# Design review: an antibody Fv against a Nocardia nitroreductase family protein

The target is a nitroreductase/quinone reductase family protein from Nocardia, possibly one domain of it. The site combines a helix bearing aromatic and aliphatic side chains with loops rich in basic residues.

Target sequence: MVIITTTGAKSGRAITNPLVYLPDGDRIVLIASNGGADKHPAWYFNLLADPELTLEVGSETYRGKAELVADPERTALYDRMVERLPGFAEYRDKTSREIPVFAVYRTS

Starting Fv: VH: QVQLVQSGAEVKKPGASVKVSCKASGYPSIYAFMNWVRQAPGQGLEWMGEIFIGDATTYYDEKFQGRVTMTRDTSISTAYMELSRLRSDDTAVYYCARHRHYGGILELYWGQGTTVTVSS VL: DIQMTQSPSFLSASVGDRVTITCRASQSIMEDLAWYQQKPEKAPKRLIYKASTLDSGVPSRFSGSGSGTEFTLTISSLQPEDFATYYCQQYYSTVETFGQGTKLEIK

All structures and binding effects here are computed, so they are plausible estimates and not measurements. Binder residues carry the prefix HC (heavy chain) or LC (light chain), and unprefixed residues belong to the target. Numbering is sequential along each chain.

At the start, HC Glu50 and LC Glu96 form salt bridges with Lys10, LC Asp32 pairs with Arg13, and HC aromatics cover Phe45 and Leu48. Each trial is compared with the baseline, the best design so far.

## Trial 1

HC F52L + LC S93N is predicted to destabilize the complex. In the baseline, HC Phe52 rests against Phe45 and Leu48, while LC Ser93 only grazes Lys10. The variant cannot be placed reliably. Losing the aromatic ring against the helix is a plausible cause, though neither mutation is tested alone.

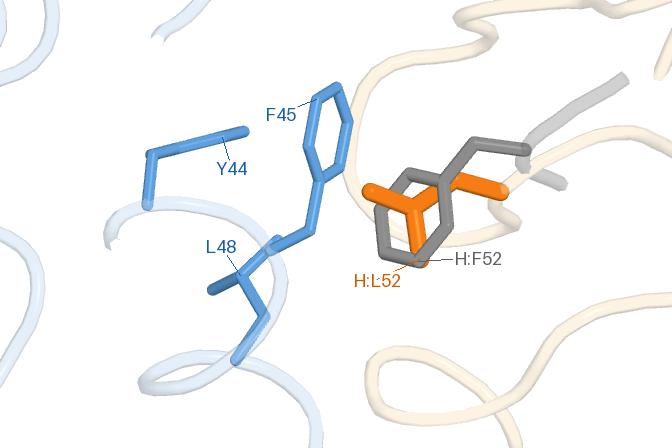
HC F52L near Tyr44, Phe45 and Leu48, with the old side chain gray, the new one orange and target residues blue. Only one of the repeated predictions is pictured each time, with dashes for its possible hydrogen bonds; the text counts only contacts that most of the models share.

## Trial 2

LC D32A is computed to be unfavorable. Alanine removes the carboxylate that pairs with Arg13, and no dependable binding geometry emerges. As the only change, it suggests that this salt bridge helps anchor the light chain.

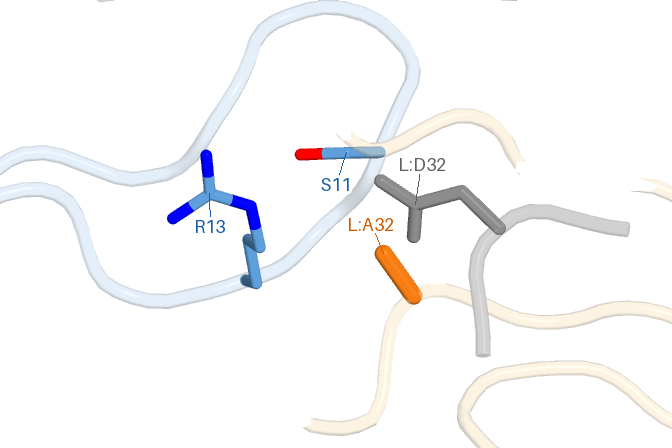
LC D32A beside Ser11 and Arg13.

## Trial 3

HC L106W is predicted to be neutral, so the baseline stays. The leucine lies against Lys10, which the larger tryptophan hardly reaches. HC His101 trades its backbone hydrogen bond with Ala9 for contacts with Lys10, and the HC Gly103 backbone bonds to Asp50. These gains and losses may cancel.

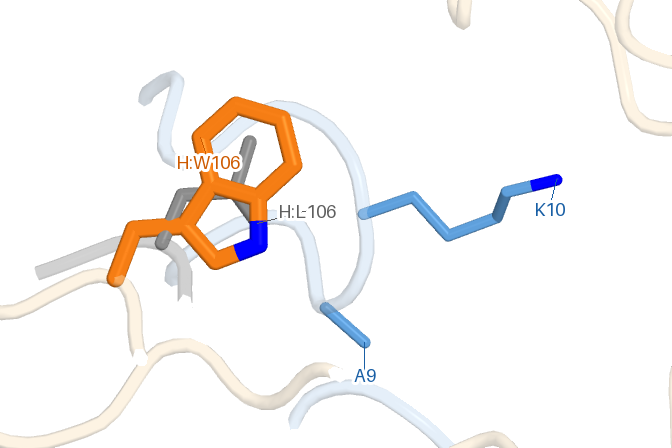
HC L106W beside Ala9 and Lys10.

## Trial 4

For HC D55R + HC H99F, the predicted effect is strongly negative. HC Asp55 hydrogen-bonds to His40 and Tyr44 in the baseline, and HC His99 contacts Lys10. The variant's placement is uncertain. Either a positive charge near basic loops or a nonpolar ring beside Lys10 could be responsible.

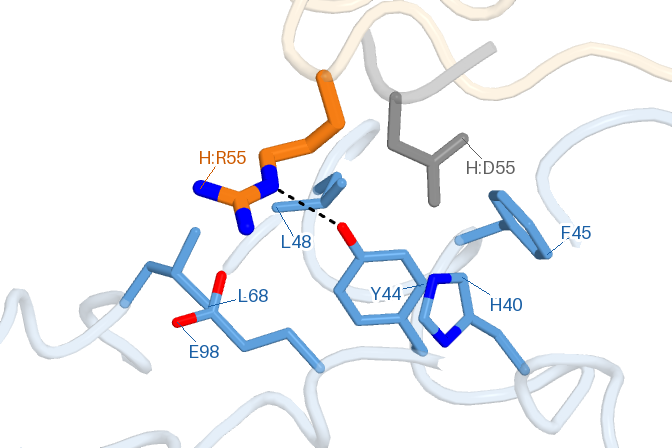
HC D55R with nearby residues including His40, Tyr44, Phe45 and Leu48.

## Trial 5

HC E50W + LC K50Q leaves predicted stability about the same and is not kept. HC Trp50 gives up the Lys10 salt bridge and leans on Phe45, while LC Gln50 turns a marginal contact into a hydrogen bond with the Ser11 backbone. The LC Ser93 backbone also bonds to Lys10. New contacts apparently offset the lost charge pair.

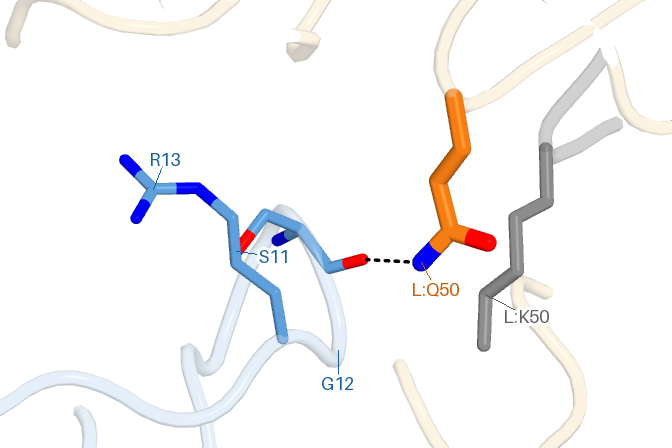
LC K50Q beside Ser11, Gly12 and Arg13.

## Trial 6

HC P28T + LC M30I is predicted to stabilize the complex and becomes the baseline. HC position 28 has no consistent target contact with either residue, and LC Ile30 touches Arg13 less than the methionine does. The contacts do not explain the gain.

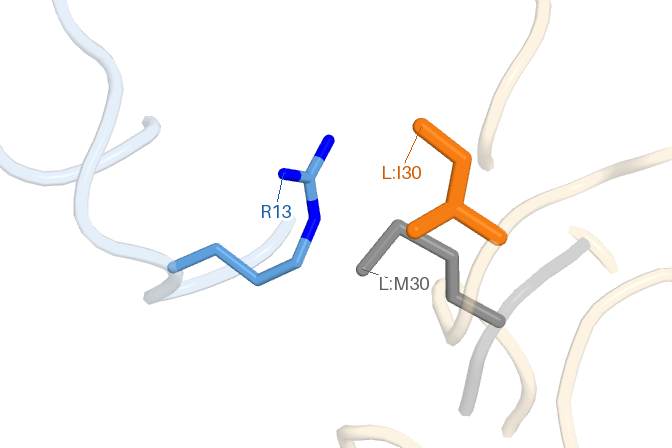
LC M30I beside Arg13.

## Trial 7

The computed effect of HC H101L + HC L108I + LC E31D is neutral, and the baseline stands. HC Leu101 meets Thr7, replacing the histidine's packing and hydrogen bond at Ala9. LC Asp31 gains a salt bridge to Arg13 that the glutamate lacks, while HC position 108 stays out of steady contact. An added salt bridge does not guarantee a net gain.

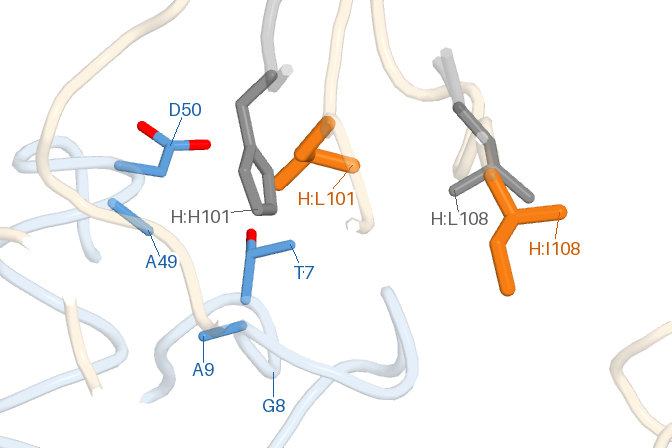
HC H101L + HC L108I with Thr7, Gly8, Ala9, Ala49 and Asp50.

## Trial 8

HC F52Y + LC K50E is computed to be highly unfavorable. The first mutation adds a hydroxyl to the ring facing Phe45 and Leu48, and the second reverses a charge at the edge of Ser11 and Gly12. Burying a hydroxyl on that nonpolar patch could be costly, but with paired changes and no trustworthy structure, the cause remains open.

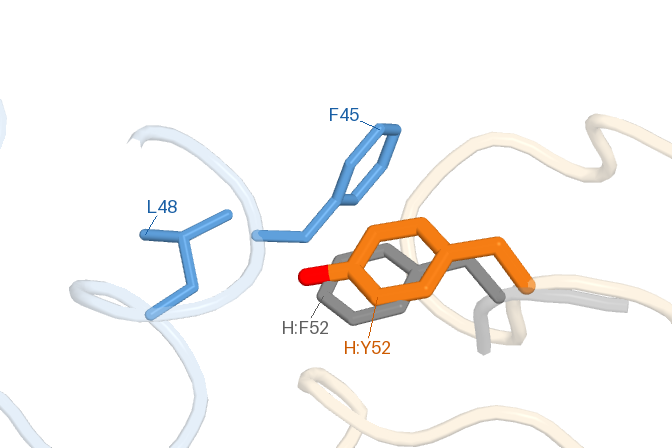
HC F52Y beside Phe45 and Leu48.

## Trial 9

HC H101L alone has a positive predicted effect and is carried forward. Leucine gives up the histidine's contacts with Ala9 and settles against Thr7 and Asp50, so the hydrogen bond to the Ala9 backbone appears dispensable. The comparison with trial 7 suggests that HC L108I, LC E31D or both mask the benefit there.

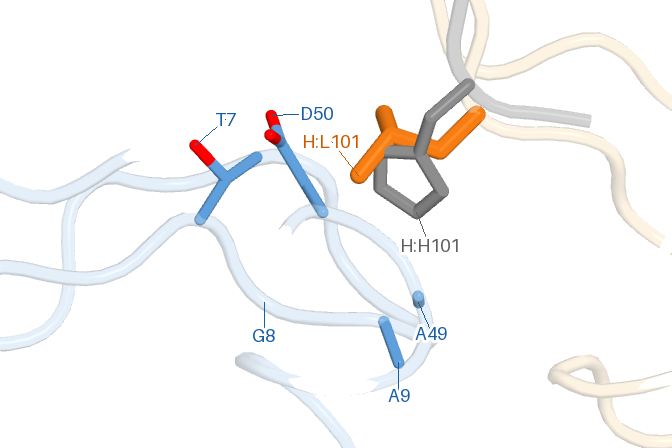
HC H101L with Thr7, Gly8, Ala9, Ala49 and Asp50.

## Trial 10

HC F33L + HC L106T + LC Y91N is computed to be favorable and becomes the baseline. HC Leu33 keeps Phe45 but releases Lys10. HC Thr106 skims the loop from Gly8 to Gly12, where leucine presses on Ser11, and LC Asn91 reaches Lys10 as well as Ser11.

The Fv shifts: HC Asn35 now hydrogen-bonds to Lys10, HC Phe52 adds Tyr44, and HC Thr57 meets His40. HC Tyr31 leaves Leu48, HC Asp55 loses its bond to Tyr44, and HC Glu50 keeps only its salt bridge to Lys10. The smaller side chains may make room for this seating, though none can be credited alone.

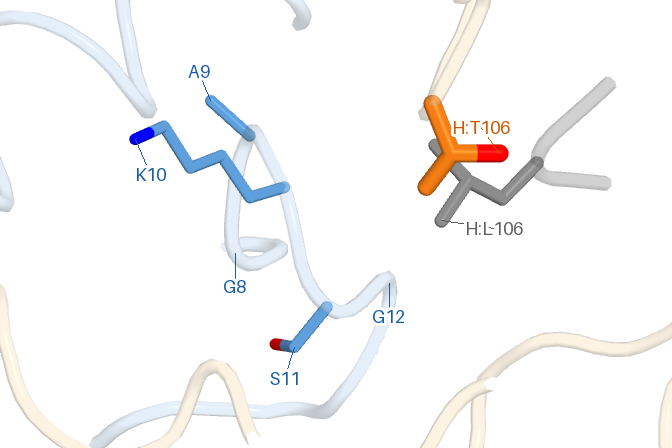
HC L106T along the target loop from Gly8 to Gly12.

## Trial 11

HC Y102H makes no appreciable predicted difference and is set aside. Both rings only brush Leu48 and Ala49, consistent with a peripheral position that accepts either.

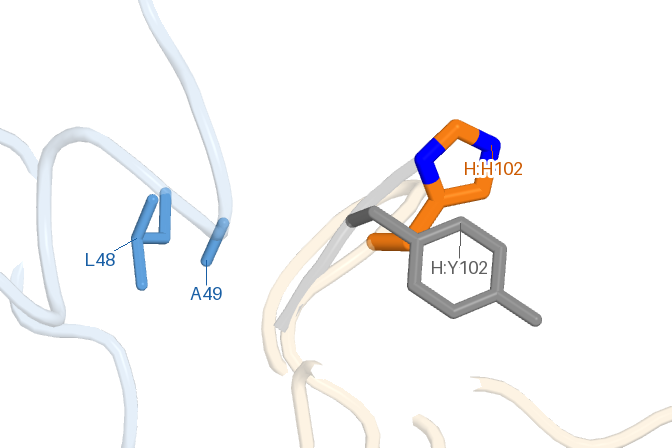
HC Y102H beside Leu48 and Ala49.

## Trial 12

HC Y102S + HC I105V + LC N91Y is predicted to destabilize the complex greatly. HC Ser102 loses a light touch on the helix, HC Val105 gains packing and a backbone hydrogen bond with Lys10, and LC Tyr91 keeps Lys10 but not Ser11.

The Fv moves, recovering some earlier contacts while separating HC Leu33 from Phe45, HC Asn35 from Lys10 and HC Phe52 from Tyr44. The restored tyrosine may crowd the baseline arrangement, but its role is not isolated.

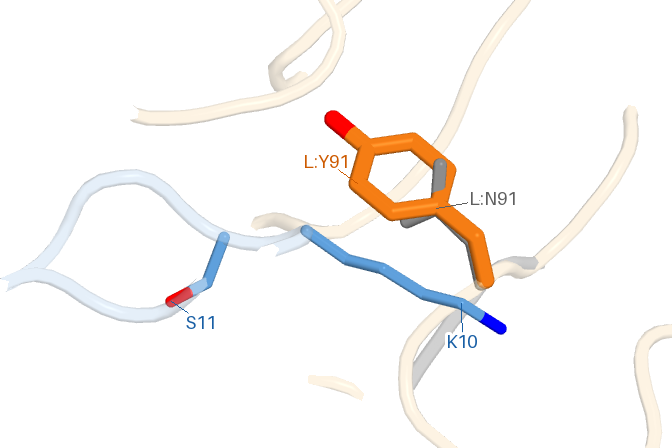
LC N91Y near Lys10 and Ser11, with the old binder laid onto the new pose.

## Trial 13

The predicted effect of HC T106L + LC E31D is strongly negative. HC Leu106 grazes only Gly12 of the loop that threonine follows, while LC Asp31 turns a faint Arg13 contact into a salt bridge. The binder shifts, bringing HC Tyr31 to Leu48, Pro51 and Leu68. HC Leu33, HC Asn35 and HC Phe52 lose the same contacts as in trial 12, which suggests that these matter more than their replacements.

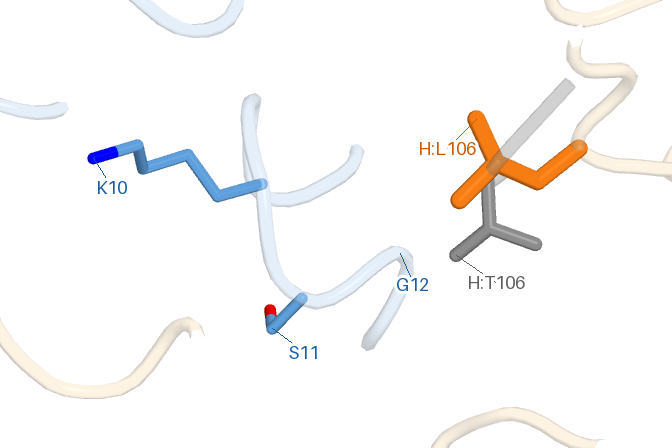
HC T106L near Lys10, Ser11 and Gly12, with the old binder laid onto the new pose.

## Trial 14

HC D55N + HC T57V is computed to be very unfavorable. In the baseline, HC Asp55 hydrogen-bonds to His40, and HC Thr57 sits against His40 and Arg97. The variant finds no reliable orientation. Both mutations roughly preserve shape, pointing to the lost charge, the lost hydroxyl or both.

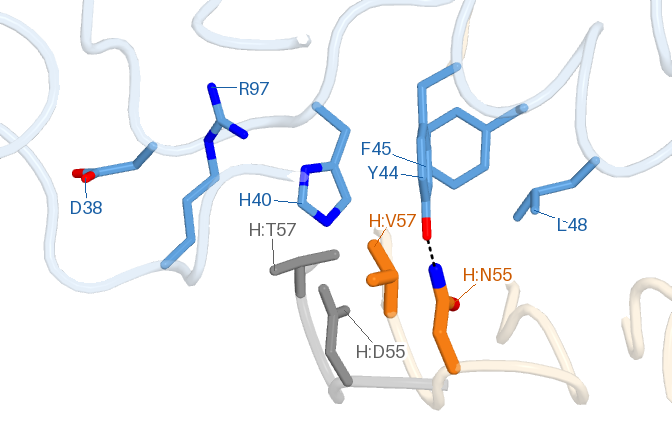
HC D55N + HC T57V with nearby residues including Asp38, His40, Tyr44 and Arg97.

## Trial 15

HC T57N + HC L101Y is predicted to destabilize the complex severely. In the current baseline, HC Leu101 nestles against Phe45, Leu48 and Ala49 and shares a backbone hydrogen bond with Ala49. Tyrosine may be too large there, or asparagine may fit His40 and Arg97 less well than threonine. The modelled complex is too uncertain to tell.

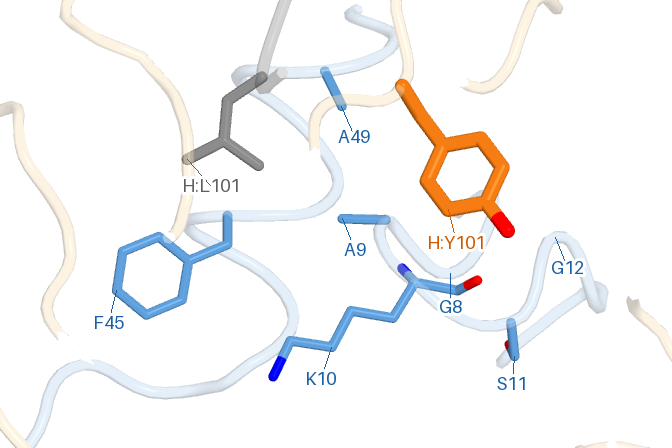
HC L101Y near Gly8 to Gly12, Phe45 and Ala49, with the variant laid onto the earlier pose.

## Trial 16

HC D55A + LC D32N has a large negative predicted effect. It removes the carboxylates that engage His40 and Arg13, and no convincing pose remains. This agrees with earlier trials at both positions, without showing how the cost divides.

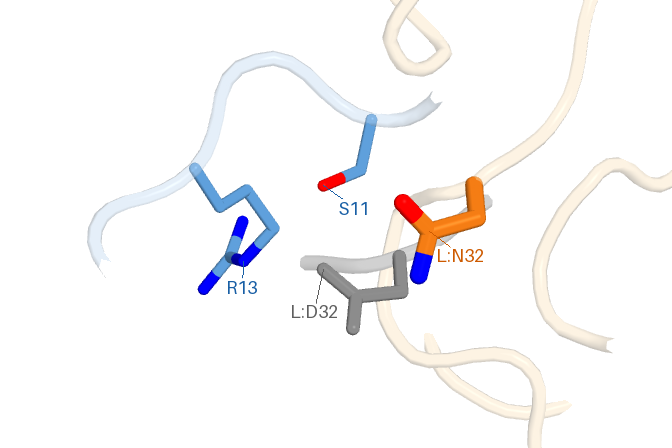
LC D32N beside Ser11 and Arg13.

## Trial 17

HC Y59Q + LC N91D + LC T94W is computed to be strongly unfavorable. In the baseline, HC Tyr59 and LC Thr94 both contact Lys39, the threonine adding a hydrogen bond, and LC Asn91 lies against Lys10 and Ser11. The new contacts cannot be assigned with confidence. Disruption around Lys39 is plausible, and offering Lys10 another acid does not rescue the combination.

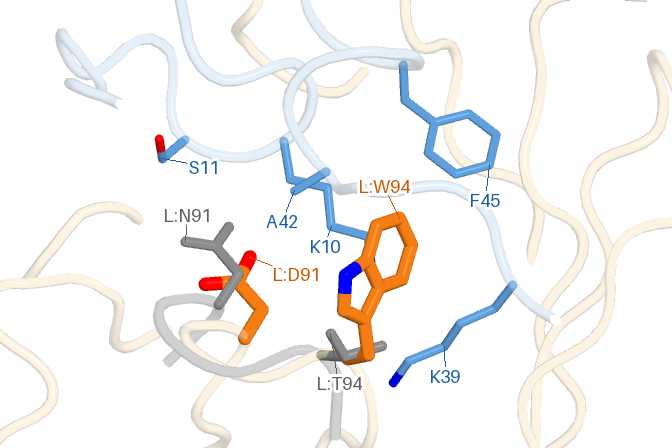
LC N91D + LC T94W with Lys10, Ser11, Lys39, Ala42 and Phe45.

## Trial 18

LC E31L is predicted to leave stability essentially unchanged and is not adopted. Leucine, like glutamate, makes only glancing contact with Arg13, and HC Tyr31 regains Leu48. A charge at LC position 31 seems unnecessary.

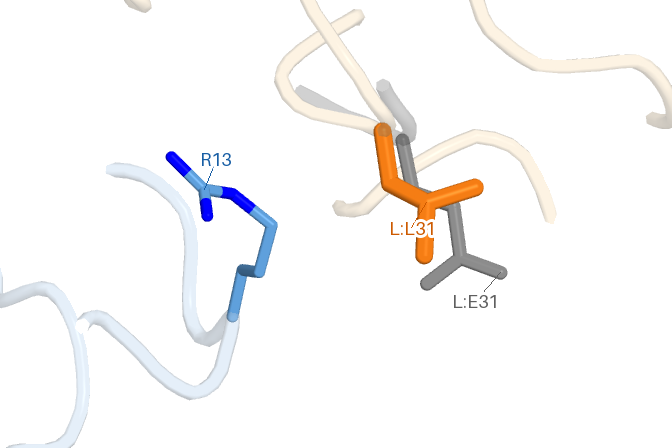
LC E31L beside Arg13.

## The best design

The best design is the trial 10 variant, carrying HC P28T + HC F33L + HC H101L + HC L106T + LC M30I + LC Y91N. It is computed to be far more favorable than the start, and its interface is predicted with confidence.

Final Fv: VH: QVQLVQSGAEVKKPGASVKVSCKASGYTSIYALMNWVRQAPGQGLEWMGEIFIGDATTYYDEKFQGRVTMTRDTSISTAYMELSRLRSDDTAVYYCARHRLYGGITELYWGQGTTVTVSS VL: DIQMTQSPSFLSASVGDRVTITCRASQSIIEDLAWYQQKPEKAPKRLIYKASTLDSGVPSRFSGSGSGTEFTLTISSLQPEDFATYYCQQNYSTVETFGQGTKLEIK

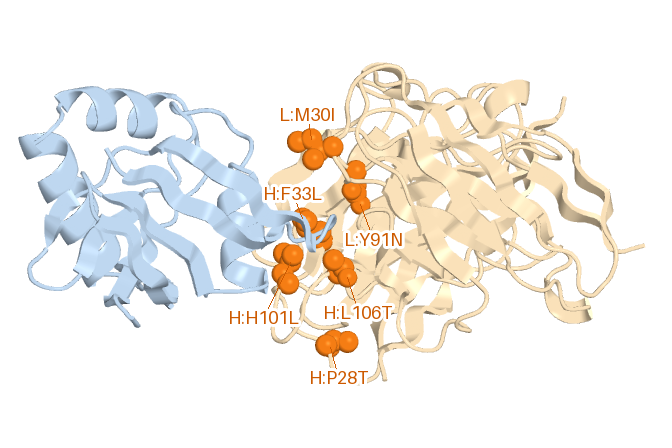
The final complex, with the target pale blue, the binder pale orange and side chains that differ from the start as orange spheres.

## What this target wants

The predictions favor acidic and polar partners for the target's basic loops. Lys10 pairs with HC Glu50 and LC Glu96, bonds to HC Asn35, and is flanked by HC His99 and LC Asn91, although HC Glu50 is replaceable in one earlier combination. Arg13 is best served by LC Asp32, His40 by HC Asp55 and HC Thr57, and Lys39 by HC Tyr59 and LC Thr94.

On the helix, they favor nonpolar packing from HC Phe52, HC Leu33 and HC Leu101, combined with compact HC Thr106 and LC Asn91 beside the Lys10 loop. HC position 102 tolerates histidine, and LC position 31 tolerates leucine.

The predictions argue against removing the aspartates at LC 32 and HC 55, replacing HC Phe52 or HC Thr57, and adding bulk at HC 101, HC 106, LC 91 or LC 94 in the final arrangement. Of these cautions, only the one for LC Asp32 rests on an isolated mutation. The rest are inferred from combinations.